The target is a Barstar (barnase inhibitor) domain-containing protein from an Oscillospiraceae bacterium.

Target sequence: MKPSNCCMENRDMKKIEIRVESKTELYDILARELPQEHGRNLDALHDVLSTLSEPTELQIYGSELYAAVGDRYGDHFLRMLRDTAEENSNLTVTVL

Starting nanobody, numbered sequentially along the chain: QVQLQESGGGLVQAGGSLRLSCAASGGTSSIKAMAWFRQAPGKAREFAAGIGISSGSTDYEDSVKGRFTISRDNAKNTMYLQMNSLKPEDTAVYYCAASKGNLEPGLYLEVLYAYWGKGTQVTVSS

Co-folded model of the target and the binder:
Amino acid sequence: MKPSNCCMENRDMKKIEIRVESKTELYDILARELPQEHGRNLDALHDVLSTLSEPTELQIYGSELYAAVGDRYGDHFLRMLRDTAEENSNLTVTVL
Amino acid sequence: QVQLQESGGGLVQAGGSLRLSCAASGGTSSIKAMAWFRQAPGKAREFAAGIGISSGSTDYEDSVKGRFTISRDNAKNTMYLQMNSLKPEDTAVYYCAASKGNLEPGLYLEVLYAYWGKGTQVTVSS
Repeated sequence: MKPSNCCMENRDMKKIEIRVESKTELYDILARELPQEHGRNLDALHDVLSTLSEPTELQIYGSELYAAVGDRYGDHFLRMLRDTAEENSNLTVTVL
Repeated sequence: QVQLQESGGGLVQAGGSLRLSCAASGGTSSIKAMAWFRQAPGKAREFAAGIGISSGSTDYEDSVKGRFTISRDNAKNTMYLQMNSLKPEDTAVYYCAASKGNLEPGLYLEVLYAYWGKGTQVTVSS
């Protein structure tokens, strides 16, 4: 019996542009932009992203990401995003 | 589960042609991109050609551009790689790969493909 006015009227795609020079910056951006506090590791990030309830797009520049976090961590990060986007339709990932 | 089956590999003389096929089945409605990767003996697997399923956009590794053509059958989830003017350096195992979900991959990025075939051998003799 109690519809929430805030939930029905303002549903926008949230866009988070990932332009970073380090792993520290990556997690700083995500901590600011994501709705839920999370640990600074990929498992914690997966947990937050897999439970997103609002449409959210992550825009990632591939070469910049790899330069910022290294090839191995960049691969793990992108692999986590690939898997999460398959799990949660609210998450869209664009790799430029 | 997306399953990918390659076919069309074989032995061919330099200058010859082959056409590879990749048939996708199982949960194919959400496939966003498909690609061919190849692994030459003693080398890392590398991108050869890719195609976006909705857009039809294509991308090619520089050494195959103009010689290889990737295409897709509109009525089937089947991707093809037409390989012309084959050279001995094209000798490799060719793998079909697919990506699904709300993911707009750079077609060349191997890590973004979650589904892979077992590969088909292409051998180009001198």

All structures and binding changes described here are computed predictions, and none has been checked by experiment.

The first variant carries G106S in the nanobody's CDR3, where the glycine only brushes target V95. Predicted affinity rises. The serine rests against V95 and hydrogen-bonds to the backbone of target L96, so a small polar side chain probably helps hold the loop against this strand. The variant becomes the parent, the design on which further edits are made.

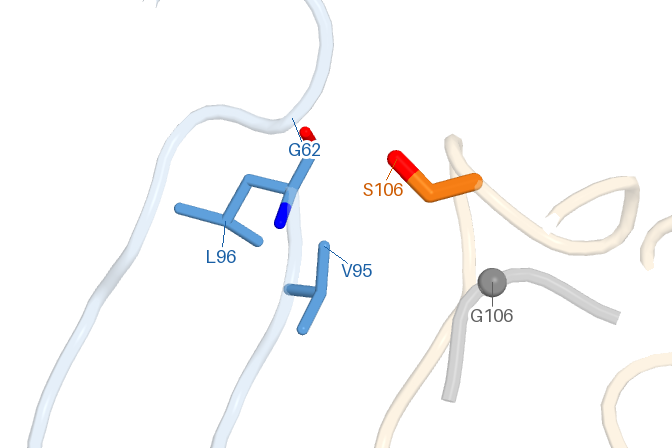
G106S near target G62, V95 and L96, with the old side chain in gray, the new one in orange and target residues in blue. Dashes in these pictures mark polar contacts in a single prediction; the text goes by what most predictions agree on, which may be fewer bonds.

Next comes N102H+L112F+Y113W. In the parent, N102 pairs its backbone with target V93 and V95 and leans on T94, L112 lies against target L78 and V95, and the backbone of Y113 hydrogen-bonds to target R82. Predicted affinity falls sharply, and the parent stays. The variant cannot be placed on the target with confidence. Larger rings may crowd the interface, but no single edit can be blamed.

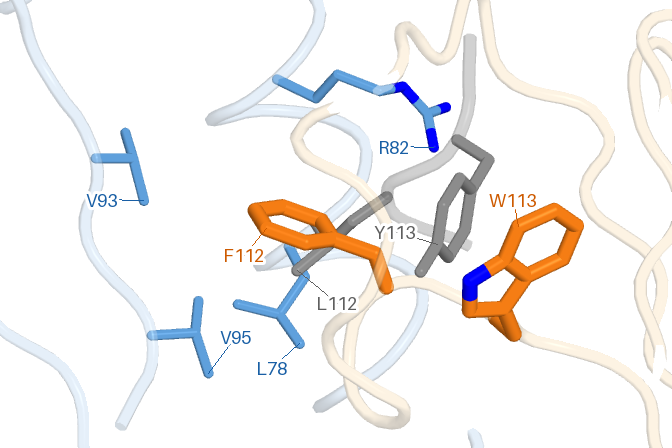
L112F and Y113W beside target L78, R82, V93 and V95.

N102V alone replaces the asparagine that runs along target V93, T94 and V95. It is predicted to impair binding and is dropped. The valine contacts target R82 and V93, while backbone pairing with V93 and V95 passes to binder L103 and S106. Binder K100 loses its salt bridge to target E86, and L112 leaves target L78. In this parent, the loop appears to slip out of register, at a cost to its contacts with the helices.

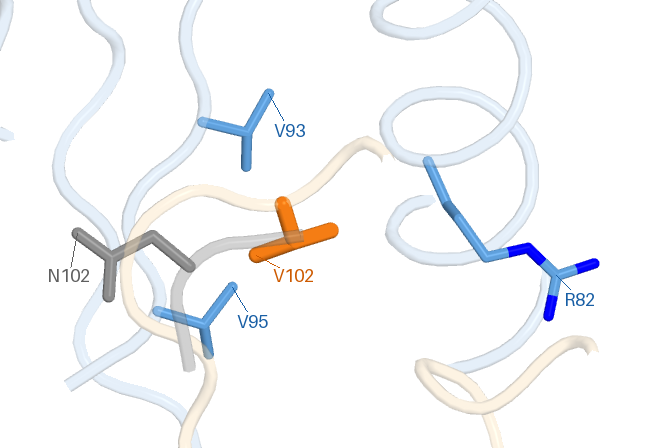
N102V near target R82, V93 and V95, with the parent overlaid on the variant's pose.

P105V+S106L+L109F+L112F makes part of the loop more hydrophobic. P105 touches target L96, S106 engages V95 and L96, L109 rests on target Y66, and L112 covers L78 and V95. Predicted affinity falls, so the parent is retained. The binder settles differently: F109 moves to V95 and F112 reaches target R82 and V93 as well, but V105 and L106 make little contact, and binder N102 loses its pairing with V95. The added nonpolar surface seems not to repay the lost hydrogen bonds along the strand.

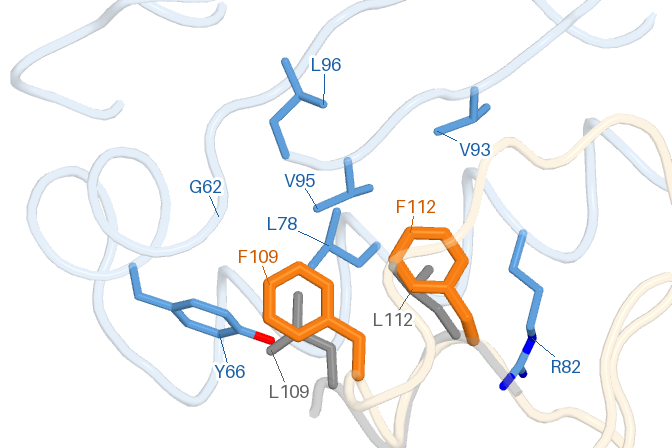
L112F and L109F among target Y66, L78, R82, V93, V95 and L96.

A114Q lengthens a side chain that sits against target R82. The edit is predicted to impair binding and is not kept. The glutamine still touches R82 and adds a hydrogen bond to target E86, but binder K100 loses its salt bridge to E86 and N102 its pairing with target V95. Glutamine may compete with the lysine, showing how a new hydrogen bond can displace an existing interaction.

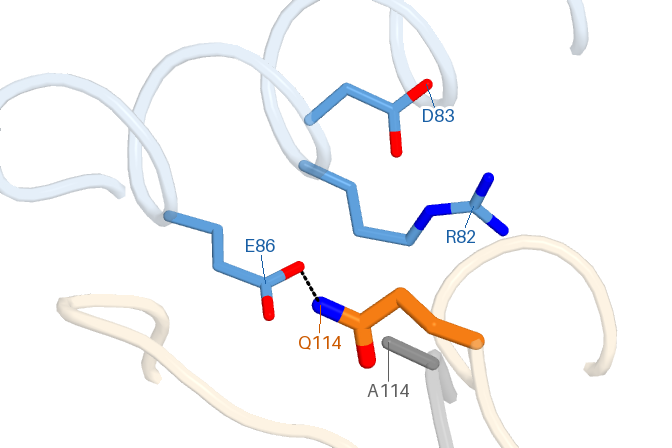
A114Q beside target R82, D83 and E86.

N102D+L103H+Y113R+Y115F alters the strand-pairing N102, the L103 that lies on target V95, the Y113 whose backbone meets target R82, and the Y115 that touches and hydrogen-bonds to target E86. Predicted affinity falls steeply, leaving the parent in place. No reliable binding mode emerges. Removing the tyrosine hydroxyl, putting a polar ring by V95 and bringing an arginine near R82 are all plausible costs, which this variant cannot separate.

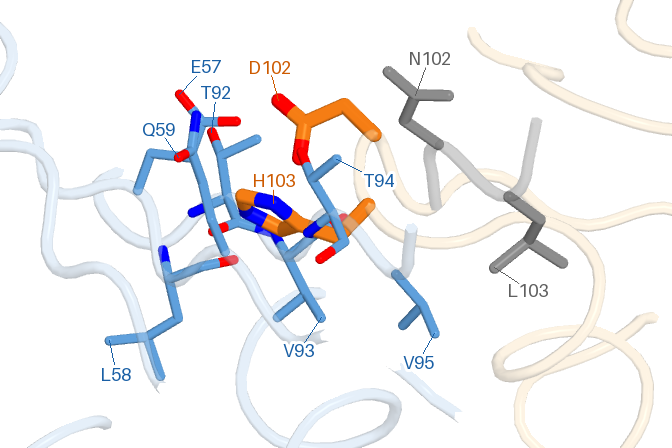
N102D and L103H near target T92, V93, T94 and V95, with the variant overlaid on the parent's pose.

In L103W+L109I+A114W+Y115H, the outgoing residues touch target V95, Y66, R82 and E86, respectively. The combination is predicted to impair binding severely and is discarded. In a rearranged complex, W103 spreads over target R82, V93 and V95, I109 moves to L78, and W114 covers R82 and E86, while H115 has no lasting contact. Binder N102 loses its strand pairing and K100 its salt bridge. The tryptophans may gain surface at the expense of the loop's overall fit.

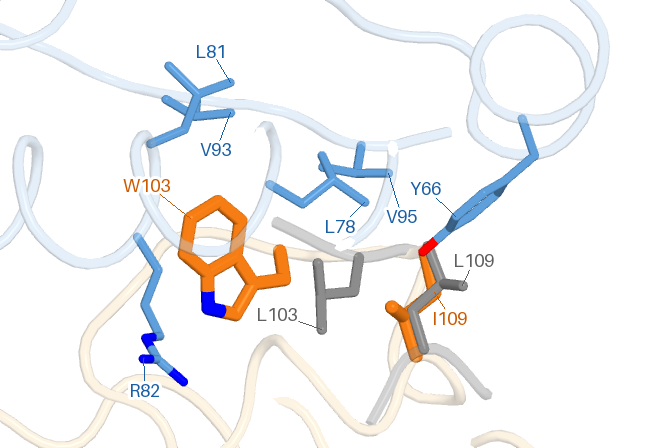
L103W and L109I among target Y66, L78, R82, V93 and V95.

L107F changes a CDR3 leucine that makes no consistent contact with the target. Predicted affinity falls a long way, and the edit is set aside. The phenylalanine does not engage the target either, so the contacts do not explain the result. An effect on loop shape is possible.

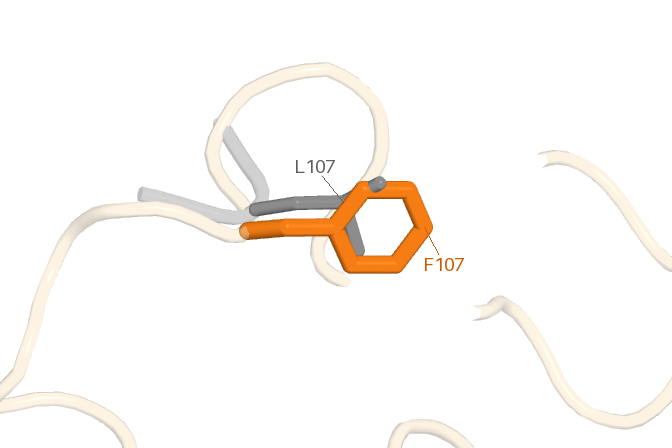
L107F, with no target residue close enough to be drawn.

K100N+G101V+P105E replaces the lysine that forms a salt bridge with target E86, a glycine that grazes target V93, and the proline against target L96. Predicted affinity rises, and this variant becomes the parent. N100 hydrogen-bonds to E86 and to the backbone of target R82, V101 nestles against R82 and V93, and E105 keeps the L96 contact. Binder N102 gains a hydrogen bond to target T94, and binder E104 now pairs its backbone with V95 and touches L96. Together, the edits seem to seat the loop more fully between helix and strand, even without the salt bridge.

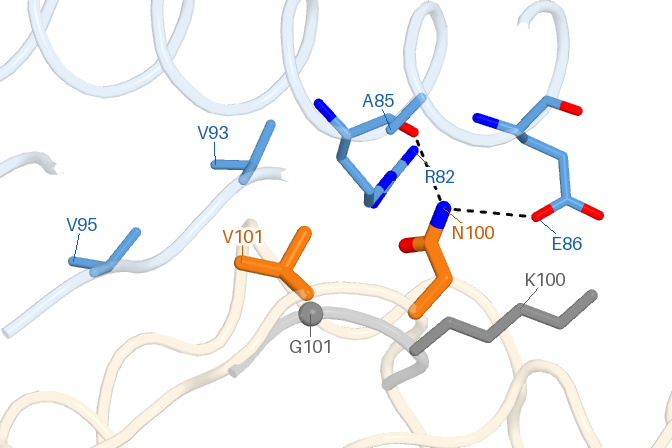
K100N and G101V beside target R82, A85, E86, V93 and V95.

L107F is now made in this parent, where the leucine again has no regular partner on the target. Here it is predicted to improve binding and is carried forward. F107 stays clear of the target, but binder V101 reaches target V95 and the backbone of E105 pairs with it, while S106 stops resting on it. The benefit is probably indirect, through a loop conformation that the edits at 100, 101 and 105 make accessible. The same edit can thus have opposite effects in different parents.

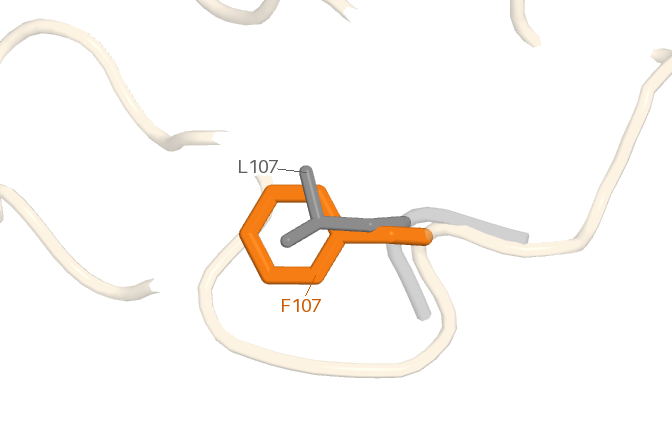
L107F, shown without target residues because none lies nearby.

E105D+L109I+Y113F makes conservative changes. E105 pairs with target V95 and touches L96, L109 leans on target Y66, and Y113 only skims target R82. Predicted affinity is essentially unchanged, and the parent stays. D105 keeps the L96 contact without the backbone pairing, I109 touches both Y66 and target L78, and F113 remains marginal. Binder V111 leaves L78, so small gains and losses may cancel.

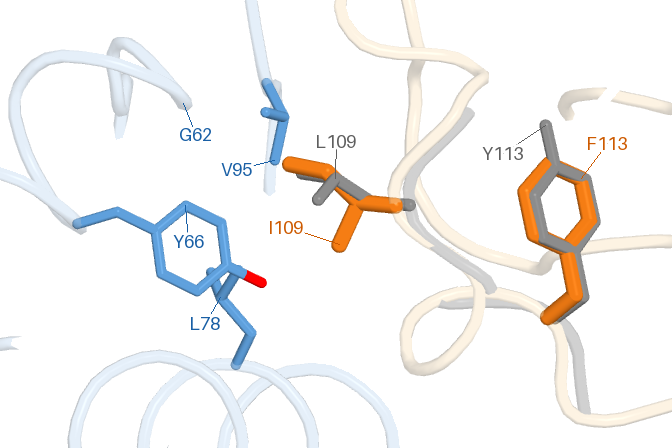
L109I and Y113F near target G62, Y66, L78 and V95.

S57R edits a serine in the nanobody's CDR2 that lies outside the interface. Predicted affinity holds level, and the variant is not adopted. The arginine also finds no partner on the target, which probably explains why the added charge matters so little.

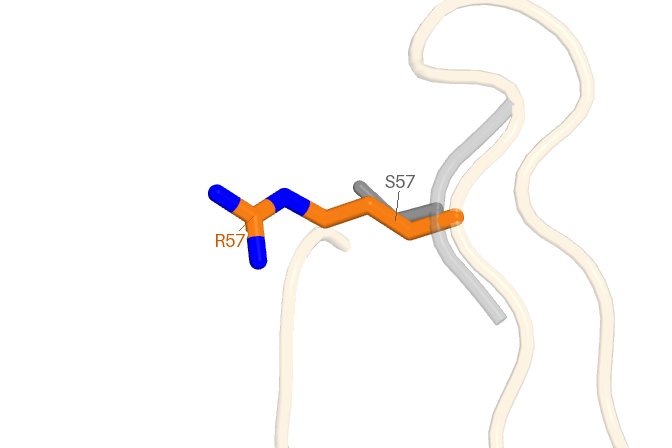
S57R, with no target residue within drawing range.

N102V is tested in the current parent, where the asparagine pairs with target V93 and V95 and both touches and hydrogen-bonds to T94. This time predicted affinity hardly moves, and the parent is retained. The valine gives up the hydrogen bond to T94 but keeps that contact and its own backbone pairing, though binder E105 loses its pairing with V95. Valine suits an extended strand, and the remodelled loop may now hold the register that slipped earlier.

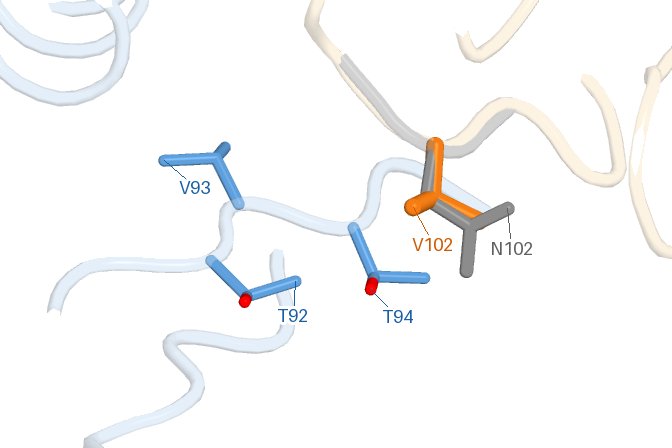
N102V alongside target T92, V93 and T94.

N102W+S106K+L112G+Y113L changes N102 on the target strand, S106 with its hydrogen bond to target L96, L112 against target L78 and V95, and Y113 at the fringe of target R82. Predicted affinity falls drastically, and the edits are dropped. The modelled complex is too uncertain to read contacts from. Glycine removes a hydrophobic side chain and tryptophan may crowd the strand, but their individual effects are unknown.

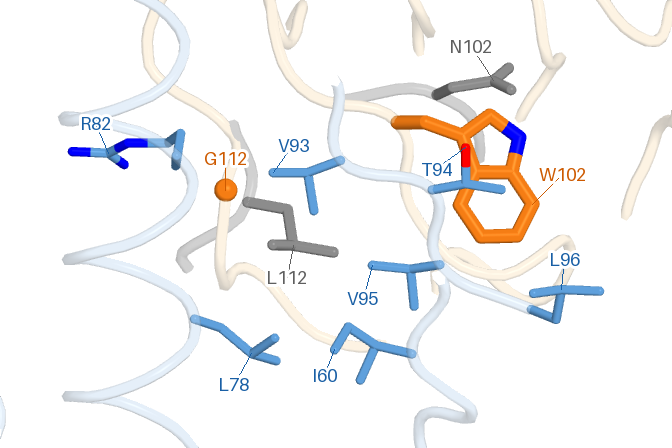
N102W and L112G near target L78, R82, V93, T94 and V95, with the variant overlaid on the parent's pose.

L103V shortens the leucine lying on target V95. Binding is predicted to stay about the same, so the parent is kept. The valine only just reaches V95, suggesting that close contact from this side chain is dispensable while neighbors such as binder L112 cover the same residue.

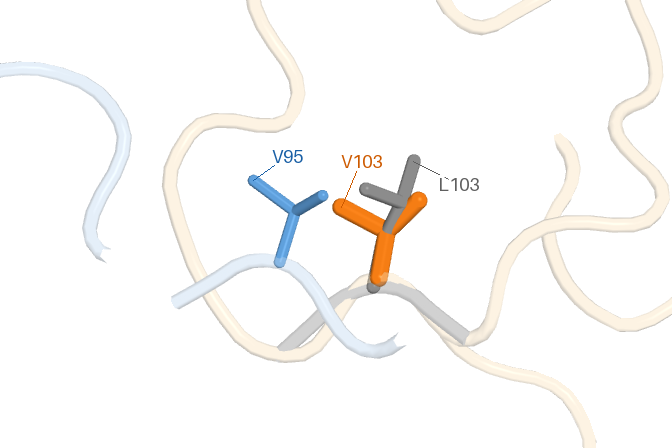
L103V beside target V95.

S57R+N102V+S106G+A114Y combines edits at S57, away from the target; N102, along target V93 to V95; S106, hydrogen-bonded to target L96; and A114, against target R82. The set is predicted to improve binding and becomes the parent. Y114 extends across target R82, D83 and E86, V102 preserves the strand pairing, and neither R57 nor G106 engages the target. A few contacts lapse, including that of binder V111 with target D75. Since S57R and N102V were each neutral alone, the tyrosine's broader coverage of the helix is an attractive explanation, although the restored glycine or the combination could be responsible.

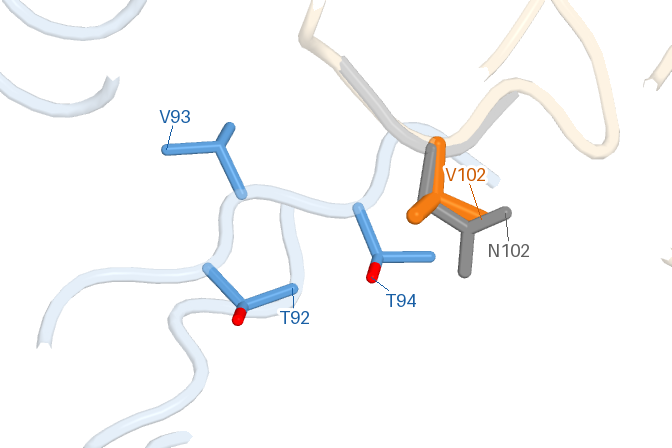
N102V next to target T92, V93 and T94.

E104M+L109M+Y113E+Y115I replaces E104, which pairs with target V95 and touches L96; L109, on target Y66; Y113, whose backbone bonds to target R82; and Y115, which touches and hydrogen-bonds to target E86. Predicted affinity falls heavily, and the parent stands. No dependable pose is found. Isoleucine cannot supply the tyrosine's hydrogen bond, and a new glutamate may sit poorly near the acidic target D83 and E86, but neither cause is isolated.

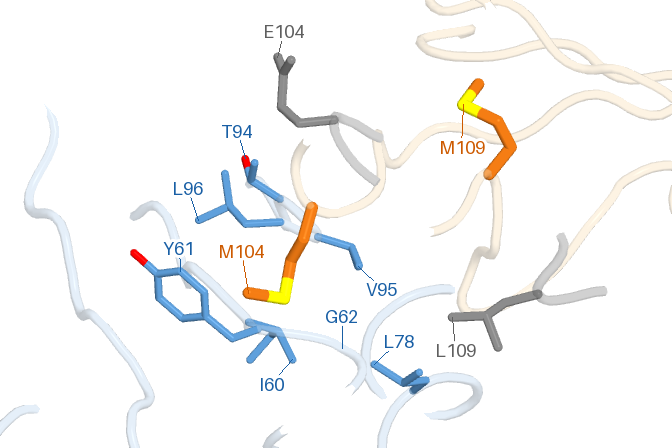
E104M and L109M near target G62, L78, T94, V95 and L96, with the variant overlaid on the parent's pose.

The best design overall is the start plus S57R+K100N+G101V+N102V+P105E+L107F+A114Y, with position 106 back to glycine. Its predicted affinity is far higher than the start's, and its interface is modelled with confidence.

Final sequence: QVQLQESGGGLVQAGGSLRLSCAASGGTSSIKAMAWFRQAPGKAREFAAGIGISSGRTDYEDSVKGRFTISRDNAKNTMYLQMNSLKPEDTAVYYCAASNVVLEEGFYLEVLYYYWGKGTQVTVSS

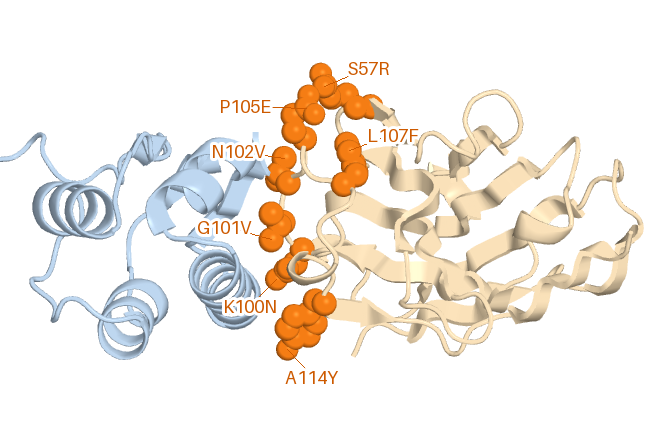
The final complex, with the target in pale blue, the binder in pale orange and side chains that differ from the start as orange spheres.

For this target, the predictions favor a CDR3 that pairs with a strand while covering the neighboring helices. Binder 102, 104 and 105 supply backbone hydrogen bonds to target V93 and V95, with either asparagine or valine serving at 102 once the loop is well seated. Aliphatic side chains at binder 101, 109, 111 and 112 cover target V93, Y66, L78 and V95, while 103 accepts leucine or valine. On the helix, the favored arrangement has N100 and Y115 hydrogen-bonding to target E86, the backbones of 111 and 113 bonding to target R82, and a tyrosine at 114 lying across R82, D83 and E86.

The predictions argue against extra bulk or new hydrogen bonds that disturb the strand pairing. Replacing binder L112 or Y115, or putting a large ring at 102 or 103, also looks risky, although these changes were only tried alongside others. Edits at 102 and 107 depend on the surrounding loop and are best judged afresh whenever it changes.